# Reading a nanobody interface against a ModE family regulator

The starting design is a 119-residue nanobody, modelled against a ModE family transcriptional regulator from Bacteroidota.

Target sequence: MKKFKFKYWVENEGEKFYGPGPNELVKRIHKEGSLSKAAAQMNMSYKKAWDLVQRLNKHAAEPLVILKKGGSHGGGAEITPYALKVIREYEKLEQKLSELLEQENNLLKIIK

Starting nanobody: QWQLVESGGGLVQAGGSLRLSCTASGFTFSSRSMGWYRQTAGNEREWVAFIFSDGDTDYADSVKGRFTISRDNAKNTVYLQMNSLKPEDTAVYYCATVRPEGYLPYWYWGQGTPVTVSS

In silico complex, binder last:
């Protein structure tokens, strides 16, 4: 069965800023309480995950991720209330786009 | 110069209510999400509720339906209305927000206001 798949992201001044990767990393940090565990689950190096967190915190209106002392395997992490809202709004828009694609599917009808 | 000053804690019987207040200064209050956390002796601080700059809210499962967070941007104040209180709600309650510090932001806490719920 053919069906749509899509990705979308927010750019900041022509550079990727927030999309499927950052959204997943922030969600996994929320669940695991650990940047290193979240990164490992995504097959992402700790350095890459740390750099991504820094970029998110620097360029967003409010910080998304806080690193905590005393966490296992290089320190704990948590997300802010702002990050929870960003996840919710990102996934809310993703759902709306999915619903639109279900309604406007002439391409799928043509290519069968 | 950032300050968060909690008030409204005290002793209350189970089933009772309390309203906590937190007055903020030293930063642009209306642009910041605000939260309440609580801590019992020997345990880590536990998230209770958040309120966003646009007024949206979120709650820990243990307090949903009983607690309501609100804000008054004109007074730089966030509130926590706690209803149907239980002995397990006994804790020191902290007002919190995130303070940016270059690229390493951190939680900024008030002094806390103790709440004791007696059975």
């Amino acid at each position: 069965m053919k069906k749509f798949k899509f990705k979308y992201w927010v750019e900041n001044e022509g550079e990727k800023f927030y999309g499927p990767g950052p959204n997943e990393l922030v969600k996994r940090i929320h669940k695991e309480g650990s940047l290193s565990k979240a990164a490992a689950q995504m097959n992402m190096s700790y350095k890459k995950a740390w750099d991504l967190v820094q970029r998110l915190n620097k360029h967003a209106a409010e910080p998304l991720v806080i690193l905590k002392k005393g966490g296992s395997h290089g320190g704990g992490a948590e997300i802010t209330p702002y990050a929870l809202k960003v996840i919710r709004e990102y996934e809310k828009l993703e759902q709306k786009l999915s619903e639109l694609l279900e309604q406007e599917n002439n391409l799928l009808k043509i290519i069968k | 110069q950032w300050q968060l000053v909690e008030s409204g804690g005290g002793l209350v019987q189970a089933g009772g209510s309390l309203r906590l207040s937190c007055t903020a200064s030293g930063f642009t209050f209306s642009s910041r999400s605000m939260g309440w956390y609580r801590q019992t002796a020997g345990n880590e601080r536990e998230w209770v509720a958040f309120i966003f700059s646009d007024g949206d809210t979120d709650y820990a499962d243990s307090v949903k339906g009983r607690f309501t967070i609100s804000r008054d941007n004109a007074k730089n104040t966030v509130y926590l209305q706690m209803n149907s209180l239980k002995p397990e709600d006994t804790a020191v309650y902290y007002c919190a927000t995130v303070r940016p510090e270059g690229y390493l932001p951190y939680w900024y806490w008030g002094q806390g206001t103790p709440v004791t719920v007696s059975s």

Residues are numbered sequentially along each chain, without an antibody numbering scheme, and belong to the nanobody unless labelled as the target's.

CDR2 sits against a target helix. Phe50 rests on target Pro81, Phe52 covers target Pro81, Tyr82 and Lys85, and Asp54 and Asp56 form salt bridges with target Lys85 and Arg88, respectively. In CDR1, Ser33 makes a backbone hydrogen bond to target Glu62, a loop residue.

In CDR3, Val98 lies against target Pro63, Ile66 and Thr80, Leu104 meets target Trp50, and Pro105 touches target Asn57 and Pro63. Trp107 leans on target Ile66 and Pro81 and hydrogen-bonds to target Glu78.

Every structure and effect here is computed, and none has been confirmed by experiment. Each variant is built on the best design so far and compared with it.

## p.Ser33Tyr/p.Tyr103Gln

This pair is expected to hurt. Ser33 sits against target Glu62 and Pro81, whereas Tyr103 only grazes target Trp50 and Gln54. The variant cannot be placed reliably, so its contacts are unknown, but tyrosine may be too bulky for the serine's spot.

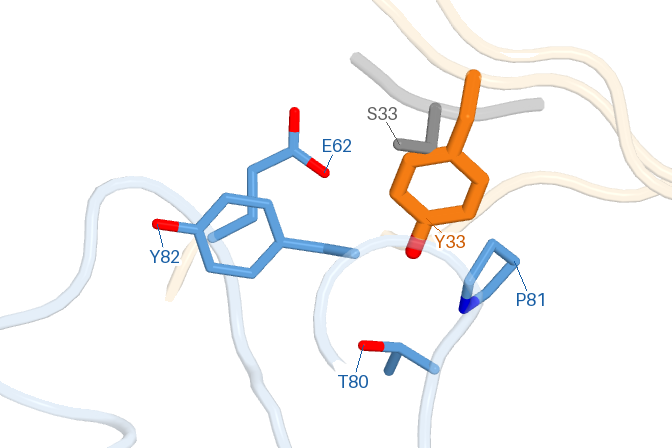
The p.Ser33Tyr site, with the old side chain in gray, the new one in orange, and target Glu62, Thr80, Pro81 and Tyr82 in blue. The close-ups each come from a single predicted structure, whose polar contacts are dashed; the text goes by what most predictions agree on, which may be fewer bonds.

## p.Arg32Val/p.Ser33Pro

Changing these CDR1 neighbors is computed to be unfavorable. Arg32 only brushes target Glu62 and Pro63, while Ser33 bonds to that glutamate through its backbone. Proline has no backbone NH to donate, a plausible problem, although the variant's placement is too uncertain to confirm it.

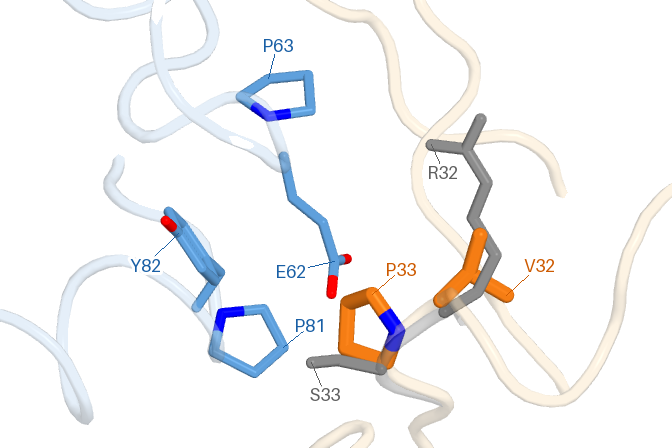
Substitutions p.Arg32Val/p.Ser33Pro overlaid on the earlier pose, near target Glu62, Pro63, Pro81 and Tyr82.

## p.Arg32Met/p.Tyr106Met

The methionines are computed to be roughly neutral and are not kept. Met32 gives up the arginine's faint contacts, and Met106 skims target Ile66 much as the tyrosine does. The salt bridge from Asp54 to target Lys85 also disappears, suggesting that it is dispensable here.

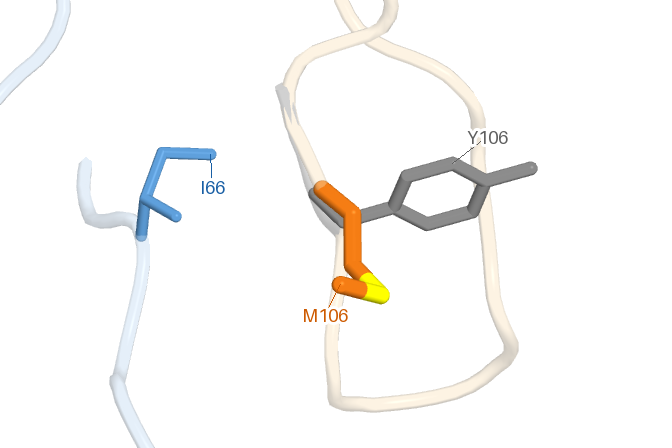
The p.Tyr106Met site beside target Ile66.

## p.Phe50Met/p.Phe52Pro

Replacing both phenylalanines is expected to hurt. Their rings cover the target helix from Pro81 to Lys85, and without them no dependable arrangement emerges. Lost aromatic surface could be responsible, as could proline's constraint on the CDR2 backbone.

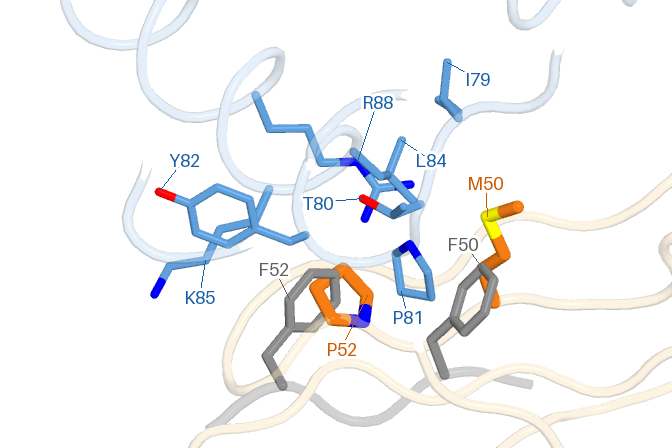
Substitutions p.Phe50Met/p.Phe52Pro near target Pro81, Tyr82, Leu84 and Lys85.

## p.Ser33Lys/p.Asp56Glu/p.Tyr103Ser

Together, these are computed to be unfavorable. They alter Ser33 beside target Glu62, the Asp56 side chain paired with target Arg88, and the lightly engaged Tyr103. The new contacts are unresolved. Glutamate preserves the charge, so crowding by lysine is a tempting explanation, but it is not tested separately.

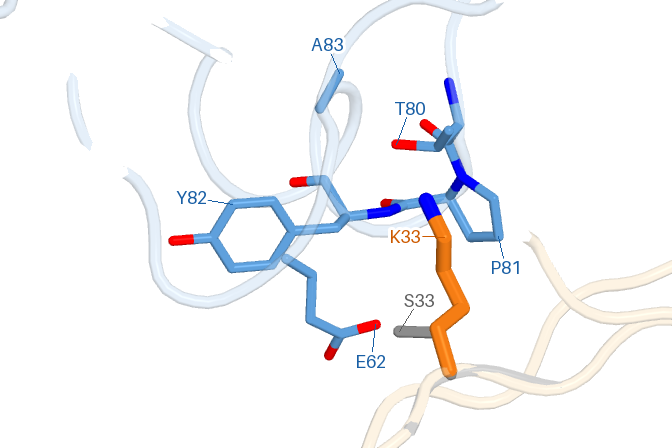
Substitution p.Ser33Lys overlaid on the earlier pose, among target Glu62, Thr80, Pro81 and Tyr82.

## p.Ser31Lys/p.Phe50Leu/p.Asp56Ala

This combination is expected to hurt. Ser31 hardly reaches target Glu62, but Phe50 rests on target Pro81 and Asp56 pairs with target Arg88. The variant has no trustworthy placement, perhaps because it gives up a ring and a salt-bridging charge at once.

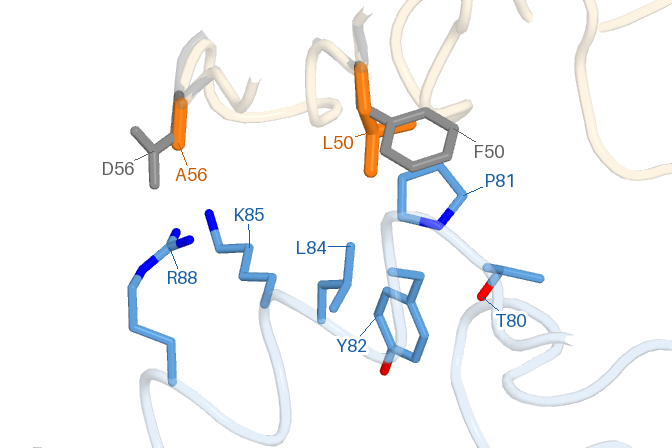
Substitutions p.Phe50Leu/p.Asp56Ala overlaid on the earlier pose, facing target Pro81, Leu84, Lys85 and Arg88.

## p.Asp58Leu/p.Val98Thr

This pair is expected to help, and both substitutions are carried forward. Asp58 has no stable partner, whereas Leu58 reaches target Pro81. Thr98 sits more loosely than valine against target Pro63, Ile66 and Thr80. Elsewhere, Tyr103 gains contact with target Lys58, and Phe52 leaves target Pro81.

A nonpolar side chain suits the proline ring and may explain the gain, though the two substitutions cannot be credited separately.

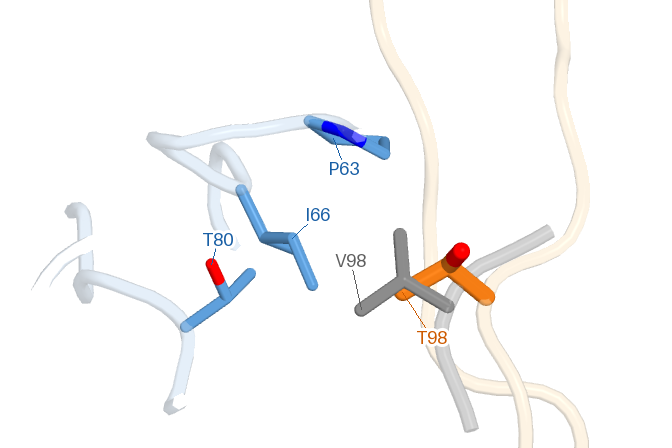
The p.Val98Thr site with target Pro63, Ile66 and Thr80.

## p.Asp56Phe/p.Thr98Glu/p.Tyr106Trp

These substitutions are computed to be strongly unfavorable. In the best design so far, Asp56 pairs with target Lys85, Tyr106 lies along target Lys69, and Thr98 grazes target Pro63, Ile66 and Thr80. The variant's position is uncertain, but removing a salt bridge while pushing a charge toward a largely nonpolar patch could be costly.

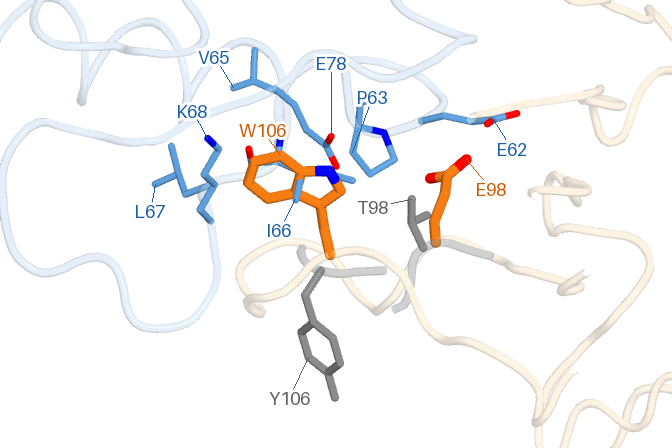
Substitutions p.Thr98Glu/p.Tyr106Trp overlaid on the earlier pose, near target Glu62, Pro63, Ile66, Lys68 and Glu78.

## p.Phe50Tyr

Adding this hydroxyl is computed to be strongly favorable, and it is kept. Tyr50 retains the ring contact with target Pro81 and adds a hydrogen bond to target Glu62. Framework Glu44 also gains a salt bridge with target Lys68.

Because the substitution is made alone, the credit is clear. Tyrosine probably fits because this site offers a nonpolar surface right beside a hydrogen bond acceptor.

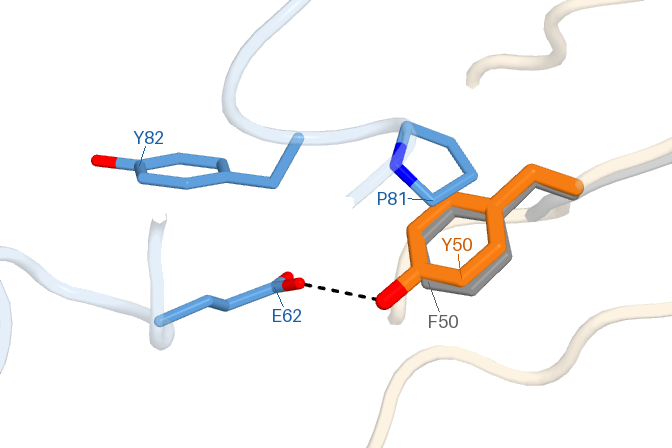
The p.Phe50Tyr site with target Glu62, Pro81 and Tyr82.

## p.Leu58Met/p.Tyr103Gly/p.Leu104His

This trio is expected to help and is carried forward whole. Position 58 moves from target Pro81 to target Leu84 and Lys85. His104 trades leucine's contact with target Leu67 for contact with target Trp50 and a hydrogen bond to target Gln54. Gly103, like the tyrosine, scarcely meets that glutamine, and Glu101 gains a salt bridge with target Lys69.

Methionine's reach and histidine's polar ring may both contribute, as may glycine's flexibility.

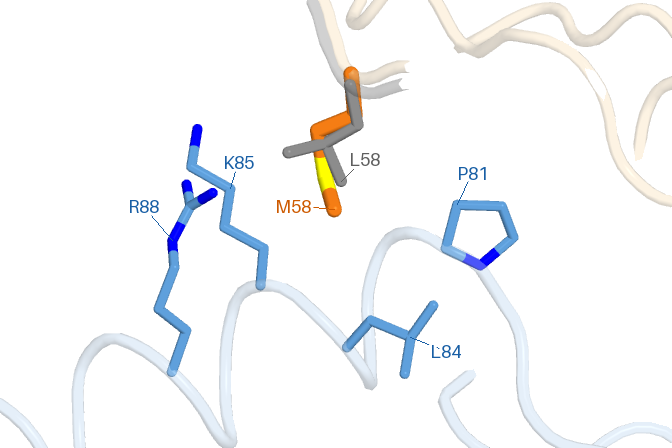
The p.Leu58Met site beside target Pro81, Leu84, Lys85 and Arg88.

## p.Tyr50Phe/p.Trp107Ser

These changes are expected to hurt badly. They remove the hydroxyl bonded to target Glu62, along with the indole that covers target Ile66, Thr80 and Pro81 and bonds to target Glu78. No reliable complex results. Since reversing p.Phe50Tyr probably carries its own penalty, the tryptophan's share is unclear.

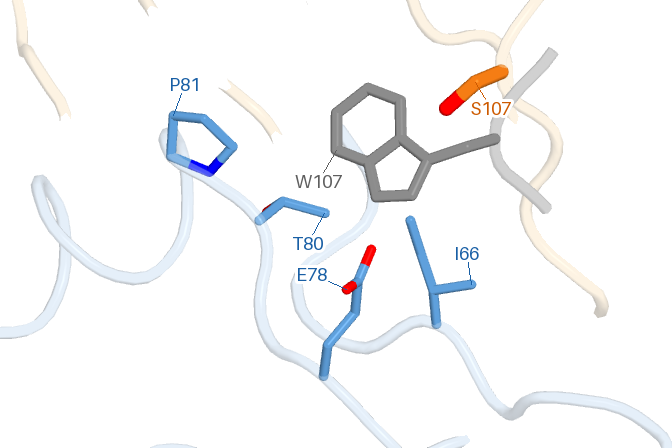
The p.Trp107Ser site with target Ile66, Glu78, Thr80 and Pro81.

## p.His104Leu/p.Trp107Ser

The computed effect is strongly unfavorable. Leucine cannot reproduce the His104 hydrogen bond to target Gln54, and serine is too small to span target Ile66, Thr80 and Pro81. Both variants carrying Ser107 lack a convincing placement, which points toward Trp107 as an anchor, although neither isolates it.

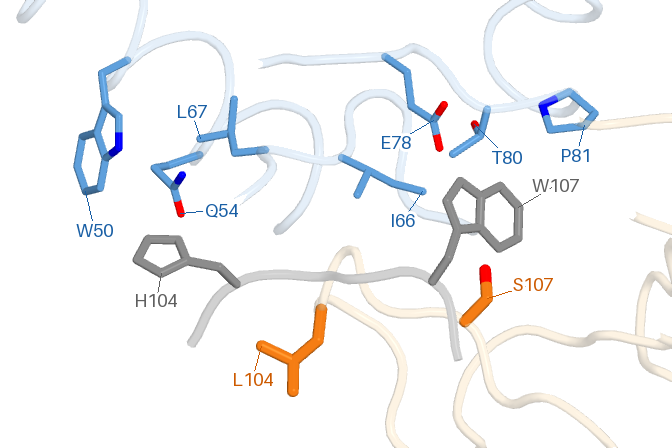
Substitutions p.His104Leu/p.Trp107Ser with target Trp50, Gln54, Ile66, Glu78 and Pro81.

## p.Tyr50Val/p.Phe52Tyr/p.Met58Leu

Reworking CDR2 this way is expected to hurt. Val50 still touches target Pro81 but loses the bond to target Glu62. Tyr52 leaves target Glu62 and Tyr82 and bonds to the backbone of target Pro81, while Leu58 keeps only target Leu84.

Asp54 and Asp56 gain salt bridges, but Glu44 loses its own, and framework Trp47 leaves target Pro81 and Leu84. The new polar contacts apparently do not cover the losses.

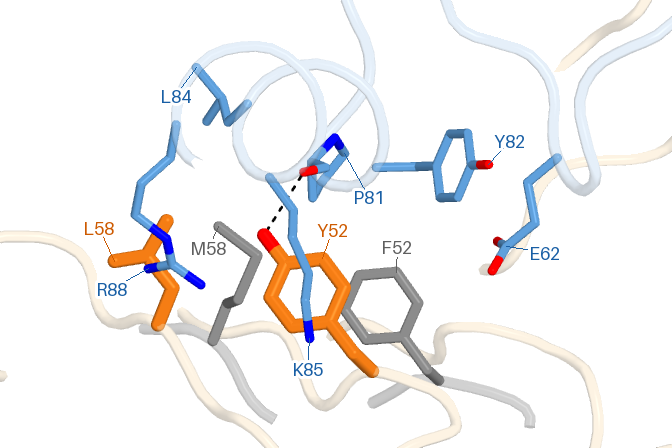
Substitutions p.Phe52Tyr/p.Met58Leu near target Glu62, Pro81, Tyr82, Leu84 and Lys85.

## p.His104Ser/p.Pro105Ile

This CDR3 pair is computed to be unfavorable. Ser104 merely brushes target Trp50 and Leu67 and lacks histidine's bond to target Gln54. Ile105 preserves proline's contacts with target Pro63 and Ile66, even adding a backbone hydrogen bond with target Leu67. Losing the histidine ring or proline's rigidity may outweigh that addition.

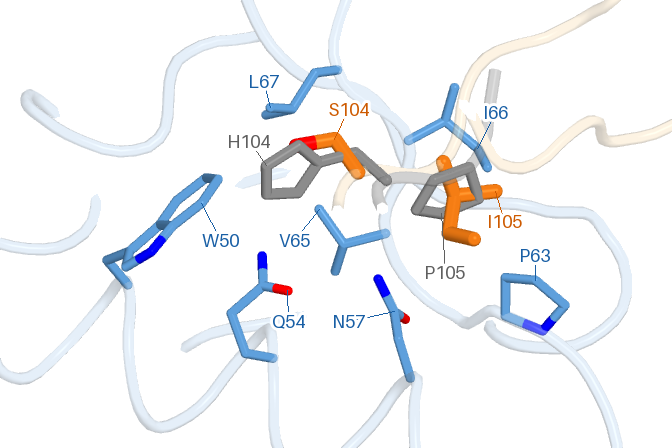
Substitutions p.His104Ser/p.Pro105Ile among target Trp50, Gln54, Pro63, Ile66 and Leu67.

## p.Ser33Phe/p.Phe52Glu/p.Asp56Glu

Together, these are expected to hurt considerably. Phe33 touches target Pro63 but gives up serine's hydrogen bond to target Glu62. Glu56 maintains the salt bridge with target Lys85. Glu52 pairs with that lysine too, yet puts a negative charge beside target Glu62, where the phenyl ring lay.

Tyr50 also loses its bond to that glutamate, although Ser53 gains bonds to it. Repulsion and disrupted hydrogen bonding there are plausible causes.

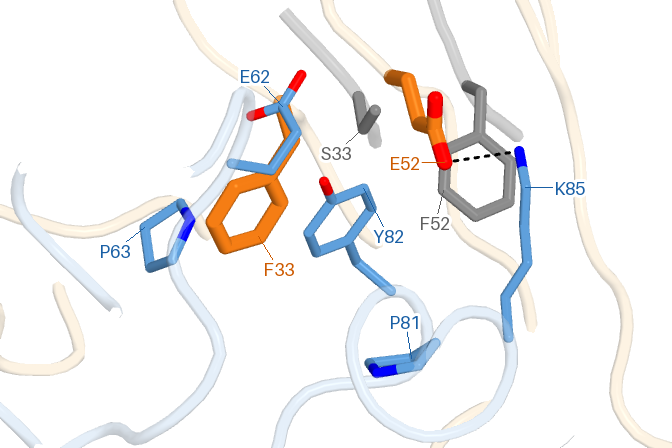
Substitutions p.Ser33Phe/p.Phe52Glu with target Glu62, Pro63, Pro81, Tyr82 and Lys85.

## p.Met58Asn/p.Glu101Asp

Shortening these side chains is computed to be unfavorable. Asn58 exchanges methionine's contacts with target Leu84 and Lys85 for a faint touch on target Pro81 and Arg88. Asp101 loses the salt bridge to target Lys69, and Tyr106 leaves that lysine too. Other contacts shift in both directions, but reach may matter at either position.

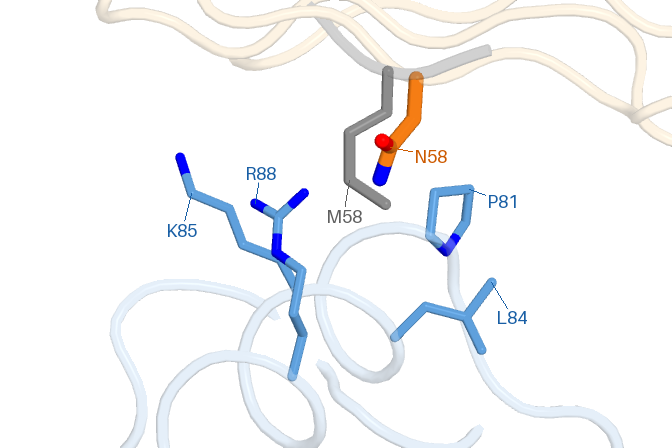
The p.Met58Asn site with target Pro81, Leu84, Lys85 and Arg88.

## p.Pro105Ala

On its own, this substitution is expected to hurt. Ala105 keeps proline's contact with target Pro63 but loses target Ile66, and neighboring His104 no longer bonds to target Gln54. Proline seems to supply nonpolar surface while also holding the histidine in position.

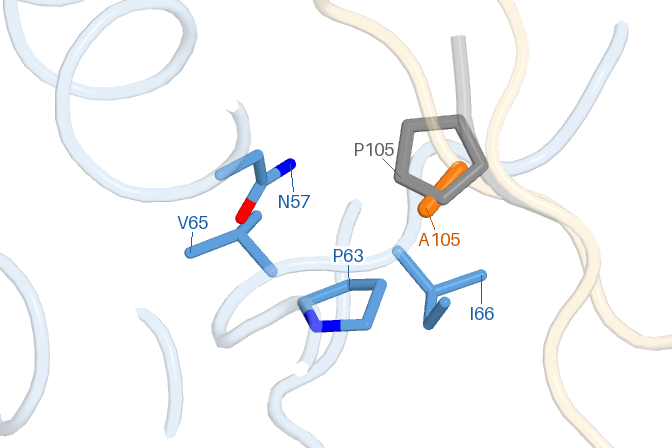
The p.Pro105Ala site with target Asn57, Pro63, Val65 and Ile66.

## The resulting design

The best design overall carries p.Phe50Tyr/p.Asp58Met/p.Val98Thr/p.Tyr103Gly/p.Leu104His. It is computed to be far more favorable than the start, and its interface is predicted with confidence.

Final nanobody: QWQLVESGGGLVQAGGSLRLSCTASGFTFSSRSMGWYRQTAGNEREWVAYIFSDGDTMYADSVKGRFTISRDNAKNTVYLQMNSLKPEDTAVYYCATTRPEGGHPYWYWGQGTPVTVSS

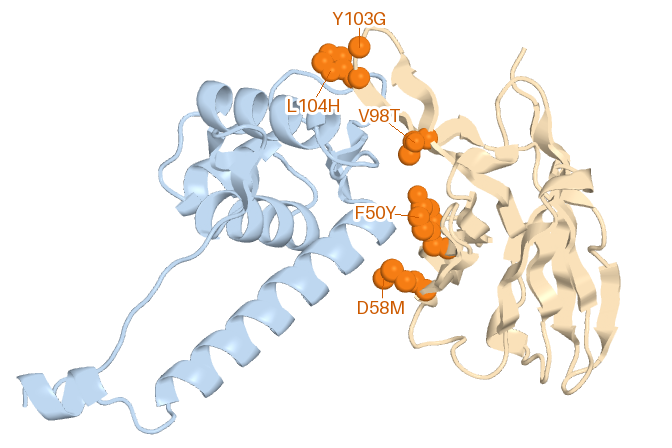
The whole final complex, with the target in pale blue, the nanobody in pale orange and side chains that differ from the start as orange spheres.

## What this target wants from a binder

Around target Glu62 and the helix beginning near target Pro81, the predictions favor nonpolar cover edged with hydrogen bond donors. Tyr50 supplies both and has the clearest support. Beside it, they favor a small Ser33, an aromatic Phe52 and a long, nonpolar Met58, with framework Trp47 adding cover.

In CDR3, they favor Trp107 across target Ile66, Thr80 and Pro81, proline at 105, a polar ring at 104 facing target Trp50 and Gln54, and a small, uncharged residue at 98. Acidic Glu44, Asp56 and Glu101 complete the modelled interface by pairing with target Lys68, Lys85 and Lys69, respectively.

The predictions disfavor bulk or proline at 33, negative charge at 52 or 98, loss of the rings at 50, 52, 104, 105 or 107, and shorter side chains at 58 and 101. Only positions 50 and 105 are changed in isolation, so the other preferences remain inferences from combined substitutions.